# An antibody interface with a Spo0E-like protein from Sporomusa

Target sequence: MCGMNWYREEMERAEEDLNRLNELLVMLEERYKLSPDADPSILAGLSSDIIAVYKEIRWRKDMLLTPKSPQDK

Starting antibody Fv: VH: QVQLQESGPGLVKPSETLSLTCSISGVIGLIPEVSWIRQSPGKGLEWIGYIDLLGDTSYNPSLKSRLTISVDTSKNQFSLKITSVTAADTAVYYCASHGFTVLDALGYWGQGTPVTVSS VL: EIVLTQSPATLSVSPGGRASLSCRASQSVLSSLSWYQQKPGQAPRLVIYGASKRATDISPRFSGSRSGTDFNLTISRMQSGDFAVYFCQQSLVYPYTFGQGTKLEIK

Here is the predicted structure of the unmutated complex.
Amino acid sequence: MCGMNWYREEMERAEEDLNRLNELLVMLEERYKLSPDADPSILAGLSSDIIAVYKEIRWRKDMLLTPKSPQDK
Amino acid sequence: QVQLQESGPGLVKPSETLSLTCSISGVIGLIPEVSWIRQSPGKGLEWIGYIDLLGDTSYNPSLKSRLTISVDTSKNQFSLKITSVTAADTAVYYCASHGFTVLDALGYWGQGTPVTVSS
Amino acid sequence: EIVLTQSPATLSVSPGGRASLSCRASQSVLSSLSWYQQKPGQAPRLVIYGASKRATDISPRFSGSRSGTDFNLTISRMQSGDFAVYFCQQSLVYPYTFGQGTKLEIK
Repeated sequence: MCGMNWYREEMERAEEDLNRLNELLVMLEERYKLSPDADPSILAGLSSDIIAVYKEIRWRKDMLLTPKSPQDK
Repeated sequence: QVQLQESGPGLVKPSETLSLTCSISGVIGLIPEVSWIRQSPGKGLEWIGYIDLLGDTSYNPSLKSRLTISVDTSKNQFSLKITSVTAADTAVYYCASHGFTVLDALGYWGQGTPVTVSS
Repeated sequence: EIVLTQSPATLSVSPGGRASLSCRASQSVLSSLSWYQQKPGQAPRLVIYGASKRATDISPRFSGSRSGTDFNLTISRMQSGDFAVYFCQQSLVYPYTFGQGTKLEIK
């Protein structure tokens, strides 16, 4: 029972983080798409933010590929 | 807006290399992440792997030793290669991308290209 | 690898009726579960993502739900364009995996 609660809480936290990051990514991409004539420095900043959020999402998903214990689900 | 189209030979001999290209058009700004998926009567839909906007890849472990996915950003083209093919590699091959919804969902798909592995 | 098991394999529904399709994951995928519609000779089309969110231009007649590792796609007031094969897909961890499909056909 305790191991199941710990695993569930960790996975729920991971879900919350991924949902938040995906929403942020979509918002940044939409802002980039809606600003084709914006200042080049603003577009460069948006591009940098998009890449950073994308990398964070990939990092977190990759961490889910590593089993922690044979009894974890 | 975003459109993907697969191309390549429809017939490949056993033990040779399957080579496909995915062309993307209608992209504004950043090149999206591209996944390759195949569909066969024996295995249904099978995710093959992806390549991201930075050139990093992740491969399905079942194919990893035979698989190469790459990108030519100057041509907006993605490539899939599977070496040492057998009849089990006969399938319709798709490229797909997430679009503007969420990274995990494949909102844009090419039309698919059938590949037969046969003598 | 996470196995997704869909049931039933074939579901017959009268036009105007209601369909309920099931997808069960072999382990938790949280809400990282999508549903795709595929008609003969066409690529899959995204219908539901995040277990319950409708993709762009998808009718409110489509709804998705999750209970633990059990996921359902419900289609109300079935129209001729809704008869197709439906696949679920988990996208929490690589390799992404698909269910084997449920064929939804006219009764």

The target was a Spo0E-like sporulation regulatory protein from Sporomusa, or possibly one domain of it. The site was helical. The heavy chain lay against target Glu29, Ile50, Tyr54 and Arg58, while the light chain reached Met11, Glu15, Leu64 and Leu65. Both chains contacted target Lys61.

Binder residues are labelled heavy or light, and residues without a chain label belong to the target. Numbering is sequential along each chain, not by an antibody scheme. All structures and binding changes were computed, and none was measured in the lab.

## CDR-L1 and CDR-H3

The first mutant, light L30F, seemed to help predicted binding. Light Leu30, in CDR-L1, had rested against Met11 and Glu15. The phenylalanine kept both and also reached Ala14, Leu18 and Leu64, suggesting that its broad ring covered this largely hydrophobic patch more fully. Elsewhere, heavy Glu33 gained packing with Tyr54 and heavy Tyr50 a hydrogen bond to Arg58. The mutation was carried forward.

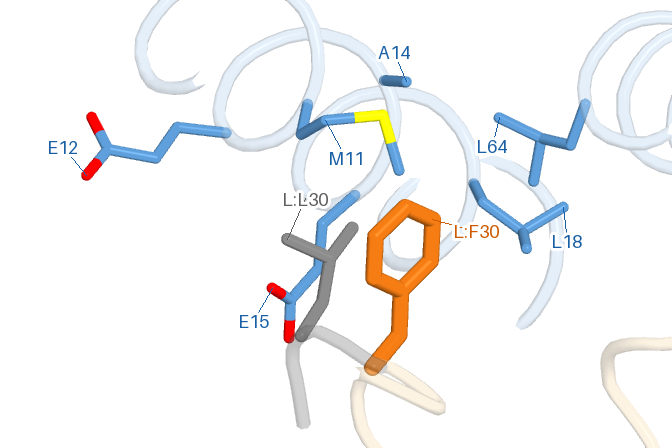
Light L30F beside target Met11, Ala14, Glu15, Leu18 and Leu64, with the old side chain gray, the new one orange and target residues blue. In every panel, a dashed line is a polar contact in that particular model; a bond that most other predictions lack is treated as absent in the text.

With light F30G, the binder was expected to bind less tightly than the best design so far. The mutant could not be placed reliably on the target, so its contacts were unknown. Glycine has no side chain to cover the Met11 patch and may also have loosened the loop. Light Phe30 stayed.

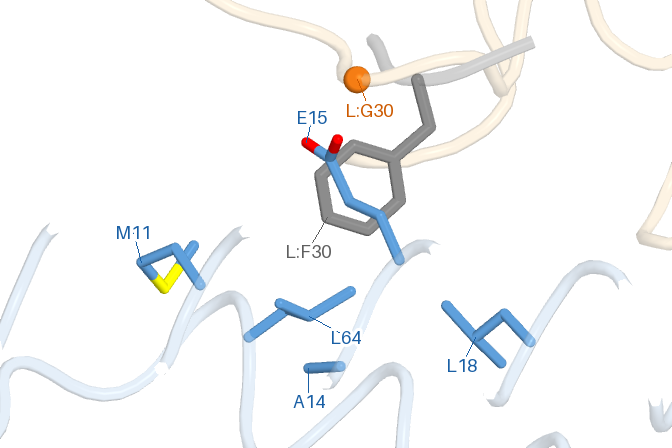
Light F30G beside target Met11, Ala14, Glu15, Leu18 and Leu64.

In a word, the prediction for heavy F100L together with light F30L was worse. Heavy Phe100, in CDR-H3, had leaned on Glu29, and light Phe30 on the Met11 patch, but the mutant gave no dependable complex. Undoing the earlier light-chain gain could explain the decline, although the heavy mutation was not tested alone. Neither was kept.

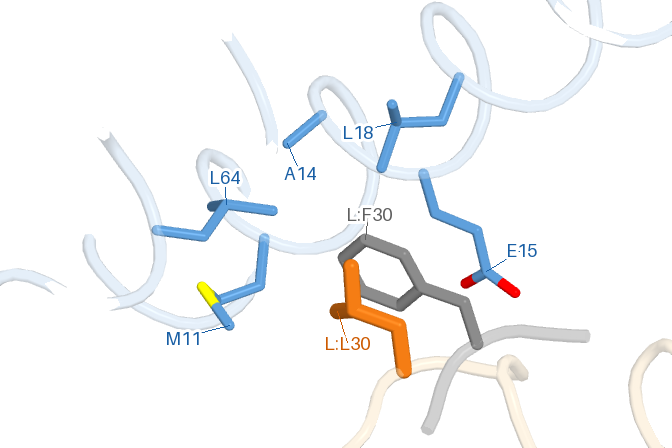
Light F30L beside target Met11, Ala14, Glu15, Leu18 and Leu64.

## The third loops and their charged neighbours

The modelled interaction between the target and the heavy F100V mutant was essentially unaffected. Valine lay against Glu29 as phenylalanine had, so this contact apparently needed no aromatic ring. The best design so far retained heavy Phe100.

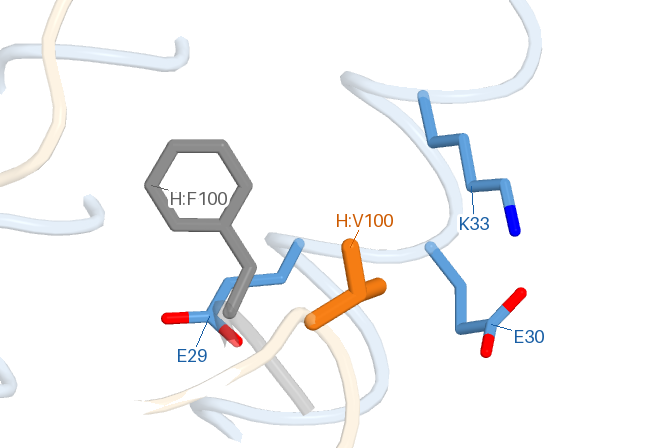
Heavy F100V near target Glu29, Glu30 and Lys33.

Where light Y96D was made, predicted affinity fell. Light Tyr96, in CDR-L3, had formed a hydrogen bond with Arg58. Aspartate might look like a natural partner for arginine, but it is much shorter than tyrosine and may not have reached. No trustworthy structure emerged to check this, and the mutation was dropped.

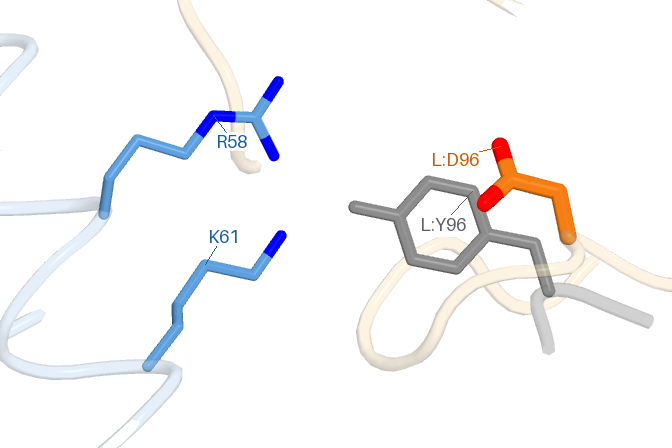
Light Y96D near target Arg58 and Lys61.

When light Y96F was put into the binder, computed affinity for the target fell, and the binding arrangement became uncertain. Phenylalanine preserved the ring and removed only the hydroxyl that could bond to Arg58. Together with the aspartate result, this suggested that the position needed a polar group held at tyrosine's reach. Light Tyr96 stayed.

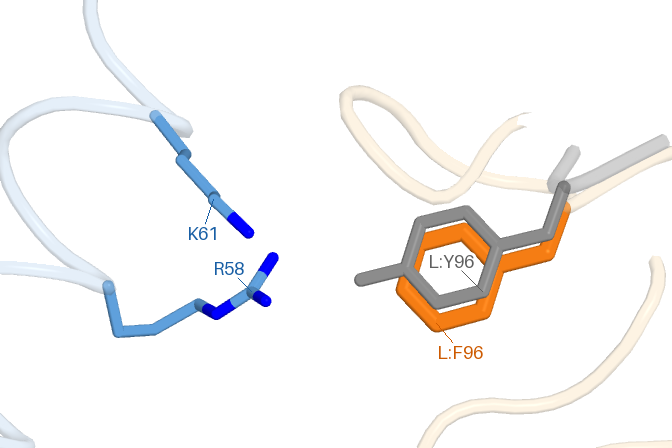
Light Y96F near target Arg58 and Lys61.

Heavy F100S seemed not to matter for predicted binding. The phenylalanine's packing against Glu29 gave way to a serine that touched Lys33 and hydrogen-bonded to it. One contact may have offset the other, or, as valine also suggested, this side chain contributed little at that stage. The mutation was not adopted.

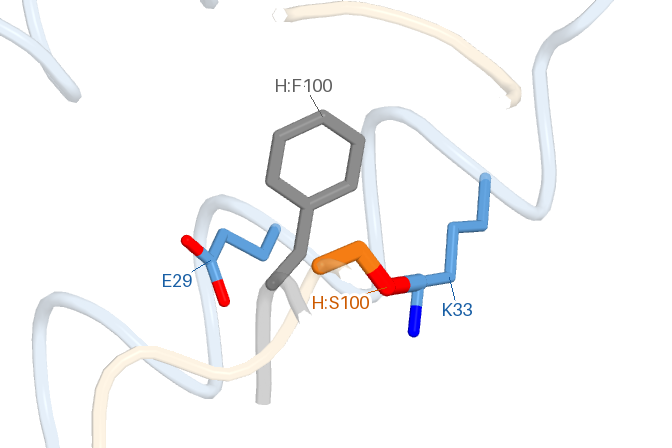
Heavy F100S near target Glu29 and Lys33.

## The surface around Leu18 and Ile57

With light F30D, the binder was expected to bind far less tightly. No reliable complex was obtained, but the old contacts offered a likely reason. Aspartate would remove the ring from Met11, Ala14, Leu18 and Leu64 while bringing a negative charge close to Glu15. It was discarded.

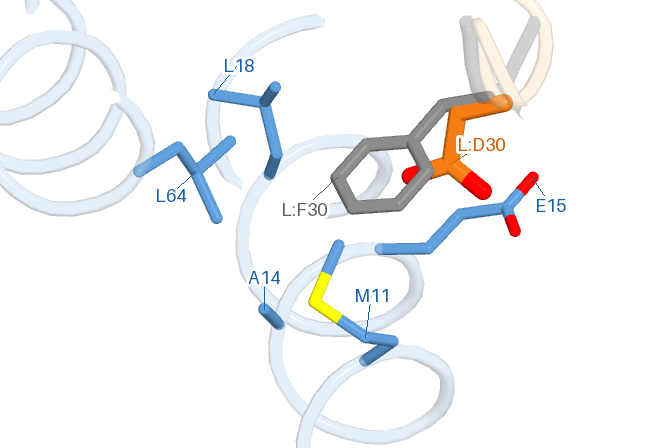
Light F30D, laid onto the earlier design's pose, beside target Met11, Ala14, Glu15, Leu18 and Leu64.

Summed up briefly, the prediction for light F30N was much worse. This mutant also lacked a settled position on the target. Because asparagine is uncharged, repulsion from Glu15 could not explain both polar mutants. A short polar group probably paid a price for shedding water against the hydrophobic patch, a cost that glycine's missing side chain would have avoided. Light Phe30 was retained.

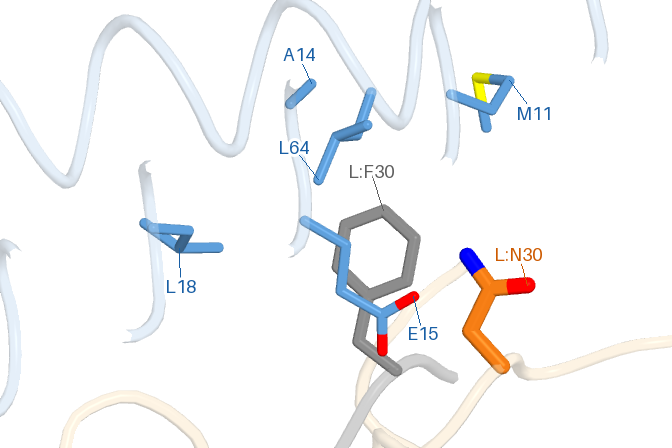
Light F30N beside target Met11, Ala14, Glu15, Leu18 and Leu64.

The computed interaction between the target and the heavy L103S mutant suffered. Heavy Leu103, in CDR-H3, had nestled against Leu25, Tyr54 and Ile57. The serine's contacts could not be established, but it was probably too small and polar to replace that packing. The leucine stayed.

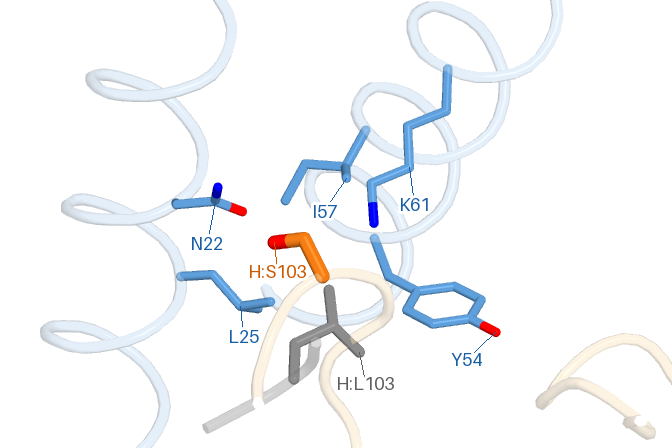
Heavy L103S, laid onto the earlier design's pose, near target Asn22, Leu25, Tyr54 and Ile57.

Where light S32Y was made, predicted affinity climbed. Light Ser32, in CDR-L1, had made no consistent contact, whereas tyrosine reached Leu18 and Lys61. An aromatic ring can lie against both a leucine and the hydrocarbon stem of a lysine, so it plausibly filled unused space at the interface. This mutant became the best design so far.

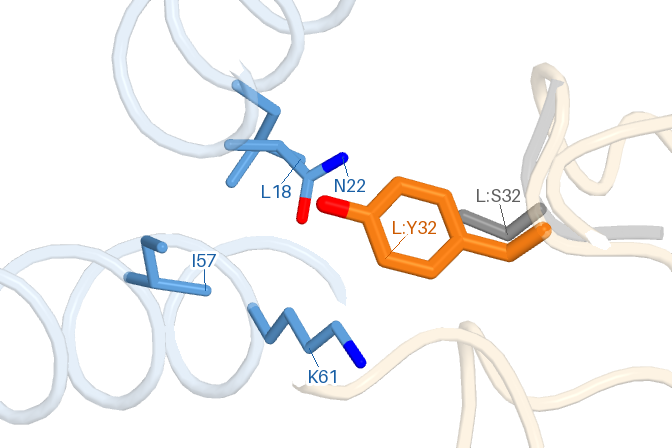
Light S32Y near target Leu18, Asn22, Ile57 and Lys61.

## The heavy-chain loops around Tyr54

When heavy L53F and heavy G99E went into the binder together, computed affinity rose. In CDR-H2, heavy Leu53 had touched Tyr54, but the phenylalanine found no lasting partner. In CDR-H3, heavy Glu99 formed a salt bridge with Lys33 where glycine had made no regular contact, while heavy Thr101 lost a backbone hydrogen bond to Glu29. The salt bridge was a tempting explanation, but neither mutation was tested alone. Both were carried forward.

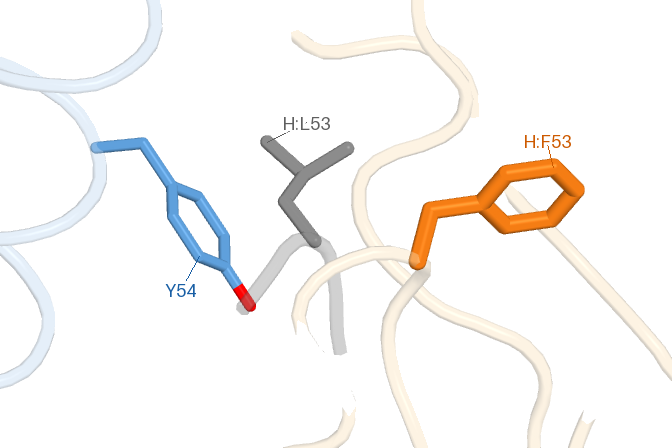
Heavy L53F near target Tyr54.

Heavy D52M seemed to make little difference to predicted binding. Heavy Asp52, in CDR-H2, had both touched and hydrogen-bonded to Tyr54. Methionine gave up the bond and lay against Tyr54 and Lys55. Meanwhile, Tyr54 gained hydrogen bonds with heavy Glu33 and heavy Asp104 and packing with heavy His98, and heavy Leu54 lost contact with Lys55. These exchanges may have roughly cancelled, and heavy Asp52 was kept.

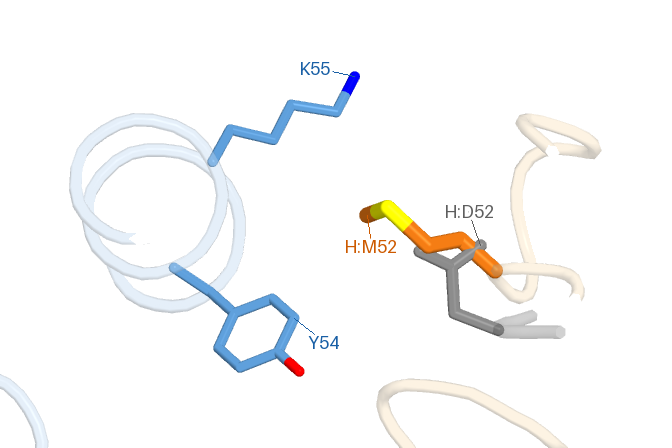
Heavy D52M near target Tyr54 and Lys55.

With heavy L30P and heavy E33R, both in CDR-H1, the binder was expected to bind more tightly. Heavy Leu30 had touched only Ile50, while proline also met Tyr32 and Ser47. Heavy Glu33's salt bridge to Arg58 was replaced by arginine packing against Tyr54. Heavy Ile31 gained contacts with Ile50, Ile51 and Tyr54, although light Tyr32 lost a hydrogen bond to Asn22.

Proline restricts the backbone and arginine can lie along an aromatic ring, so the pair may have seated the loop well enough to outweigh the lost salt bridge. Their contributions could not be separated, and both were carried forward.

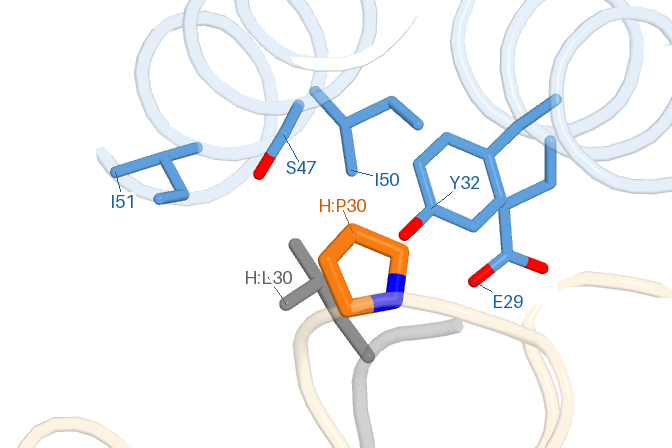
Heavy L30P near target Tyr32, Ser47, Ile50 and Ile51.

## CDR-L3 and the first loop of each chain

The one-word prediction for light Y94F was better. In the best design so far, light Tyr94 of CDR-L3 had only grazed Arg58, Asp62 and Leu65. Phenylalanine settled against Arg58, and light Tyr96 regained its hydrogen bond to that residue. Heavy Asp52 lost a salt bridge to Arg58, and heavy Ile31 drew away from Ile50 and Ile51.

Removing a hydroxyl that had no firm partner may have let the ring sit closer. The same substitution had been unfavorable at light Tyr96, where the hydroxyl apparently was in use. Light Phe94 was kept.

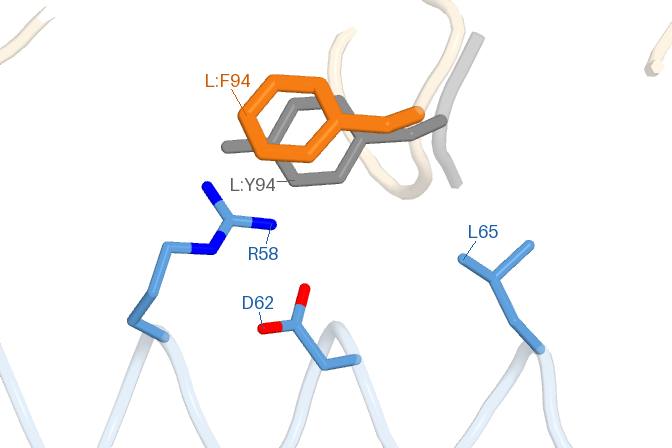
Light Y94F near target Arg58, Asp62 and Leu65.

The modelled interaction suffered greatly in the mutant combining heavy P30L and heavy R33E, which restored the starting residues. Leucine kept Ser47 and Ile50 but lost Tyr32, and glutamate hydrogen-bonded to Tyr54 in place of arginine's packing. Heavy Val27 parted from Lys33, and heavy Leu54 from Ile51 and Tyr54. Hydrogen bonds appeared from light Tyr32 to Asn22 and from light Tyr96 to Lys61, but apparently could not make up for the lost packing. The reversal was rejected.

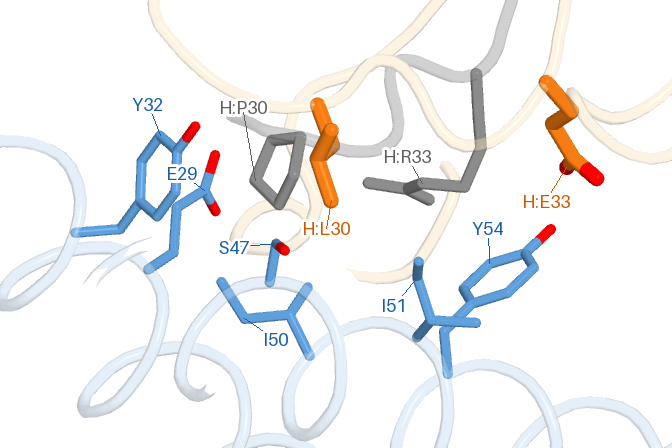
Heavy P30L and heavy R33E near target Tyr32, Ser47, Ile50, Ile51 and Tyr54.

Where light F30R and light V93W were made together, predicted affinity dropped sharply. Light Phe30 had covered the Met11 patch, and light Val93, in CDR-L3, had touched Leu64 and Leu65. The mutant could not be positioned with confidence. Arginine may have suited the patch poorly despite nearby Glu15, or tryptophan may have been too bulky, but the pairing left the cause open. Neither was kept.

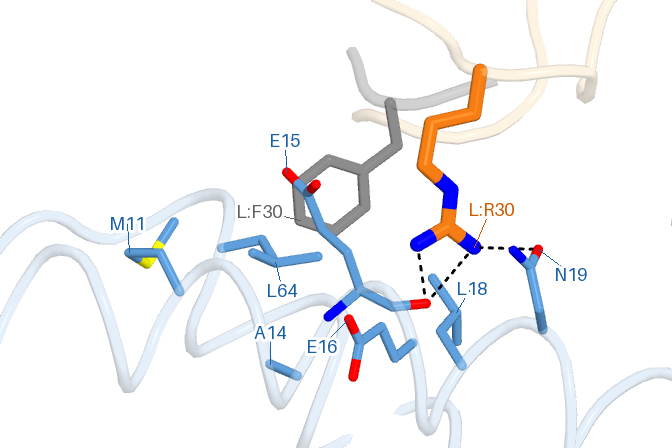
Light F30R beside target Met11, Ala14, Glu15, Leu18 and Leu64.

When heavy P30N and heavy R33I were put into the binder, computed affinity fell steeply. Asparagine held none of proline's contacts with Tyr32, Ser47 and Ile50, while isoleucine still touched Tyr54 as arginine had. Heavy Val27 left Lys33, and Tyr54 lost its packing with heavy Ile31 and its hydrogen bond with heavy Asp52. New contacts joined heavy Phe53 to Ile51, heavy Phe100 to Ile50 and heavy Thr101 to Glu29. The heavy loops seemed to have shifted into a poorer fit, for which neither mutation alone could be blamed. Both were discarded.

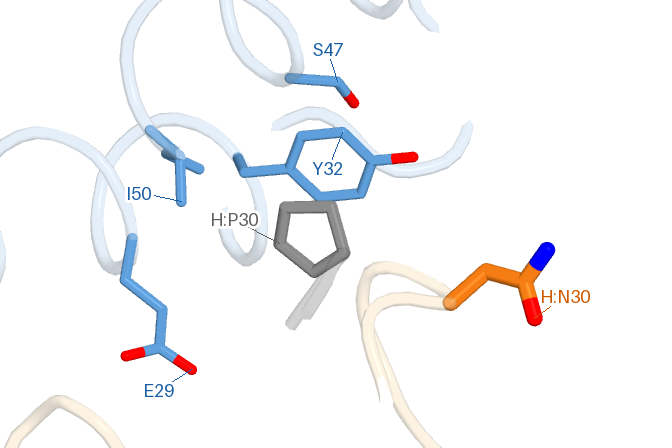
Heavy P30N near target Glu29, Tyr32, Ser47 and Ile50.

## The whole interface

The best design overall carried heavy L30P, E33R, L53F and G99E with light L30F, S32Y and Y94F. Its interface was modelled with confidence, and its predicted binding was far better than that of the start.

Final sequence: VH: QVQLQESGPGLVKPSETLSLTCSISGVIGPIPRVSWIRQSPGKGLEWIGYIDFLGDTSYNPSLKSRLTISVDTSKNQFSLKITSVTAADTAVYYCASHEFTVLDALGYWGQGTPVTVSS VL: EIVLTQSPATLSVSPGGRASLSCRASQSVFSYLSWYQQKPGQAPRLVIYGASKRATDISPRFSGSRSGTDFNLTISRMQSGDFAVYFCQQSLVFPYTFGQGTKLEIK

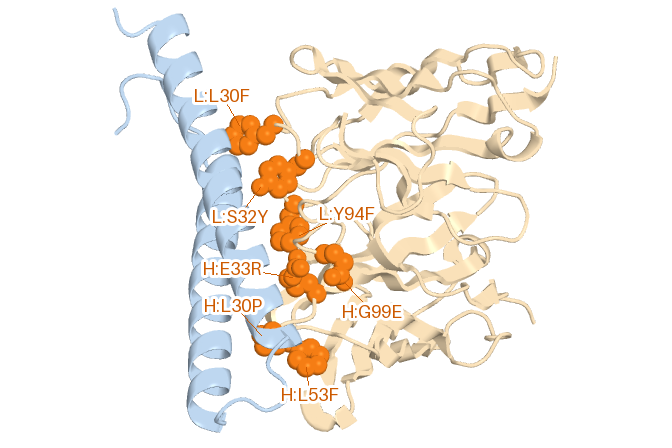
The final complex, with the target pale blue, the binder pale orange and side chains that differ from the start as orange spheres.

On the light chain, the predictions favored aromatic packing: light Phe30 over Met11, Ala14, Leu18 and Leu64, light Tyr32 against Leu18 and Lys61, and light Phe94 against Arg58. They also favored keeping the hydroxyl of light Tyr96 for Arg58. Salt bridges from light Arg66 to Glu15 and from heavy Asp104 to Lys61 appeared in both the starting and final models, but were never tested.

On the heavy chain, they favored heavy Pro30 and heavy Arg33 as a pair, facing Tyr32, Ser47, Ile50 and Tyr54, and hydrophobic leucine over serine at heavy position 103. Heavy Phe53 and heavy Glu99 were also favored together, though the final contacts did not explain why: heavy Glu99 ended near the like-charged Glu29, without its bridge to Lys33. Heavy position 100 tolerated valine or serine when tested, and heavy position 52 tolerated methionine.

The predictions argued against small or polar residues at light position 30, against combining light Arg30 with light Trp93, and against replacing light Tyr96 or the CDR-H1 pair. Overall, they favored close packing along the target's helices, with polar groups kept where they could reach a partner.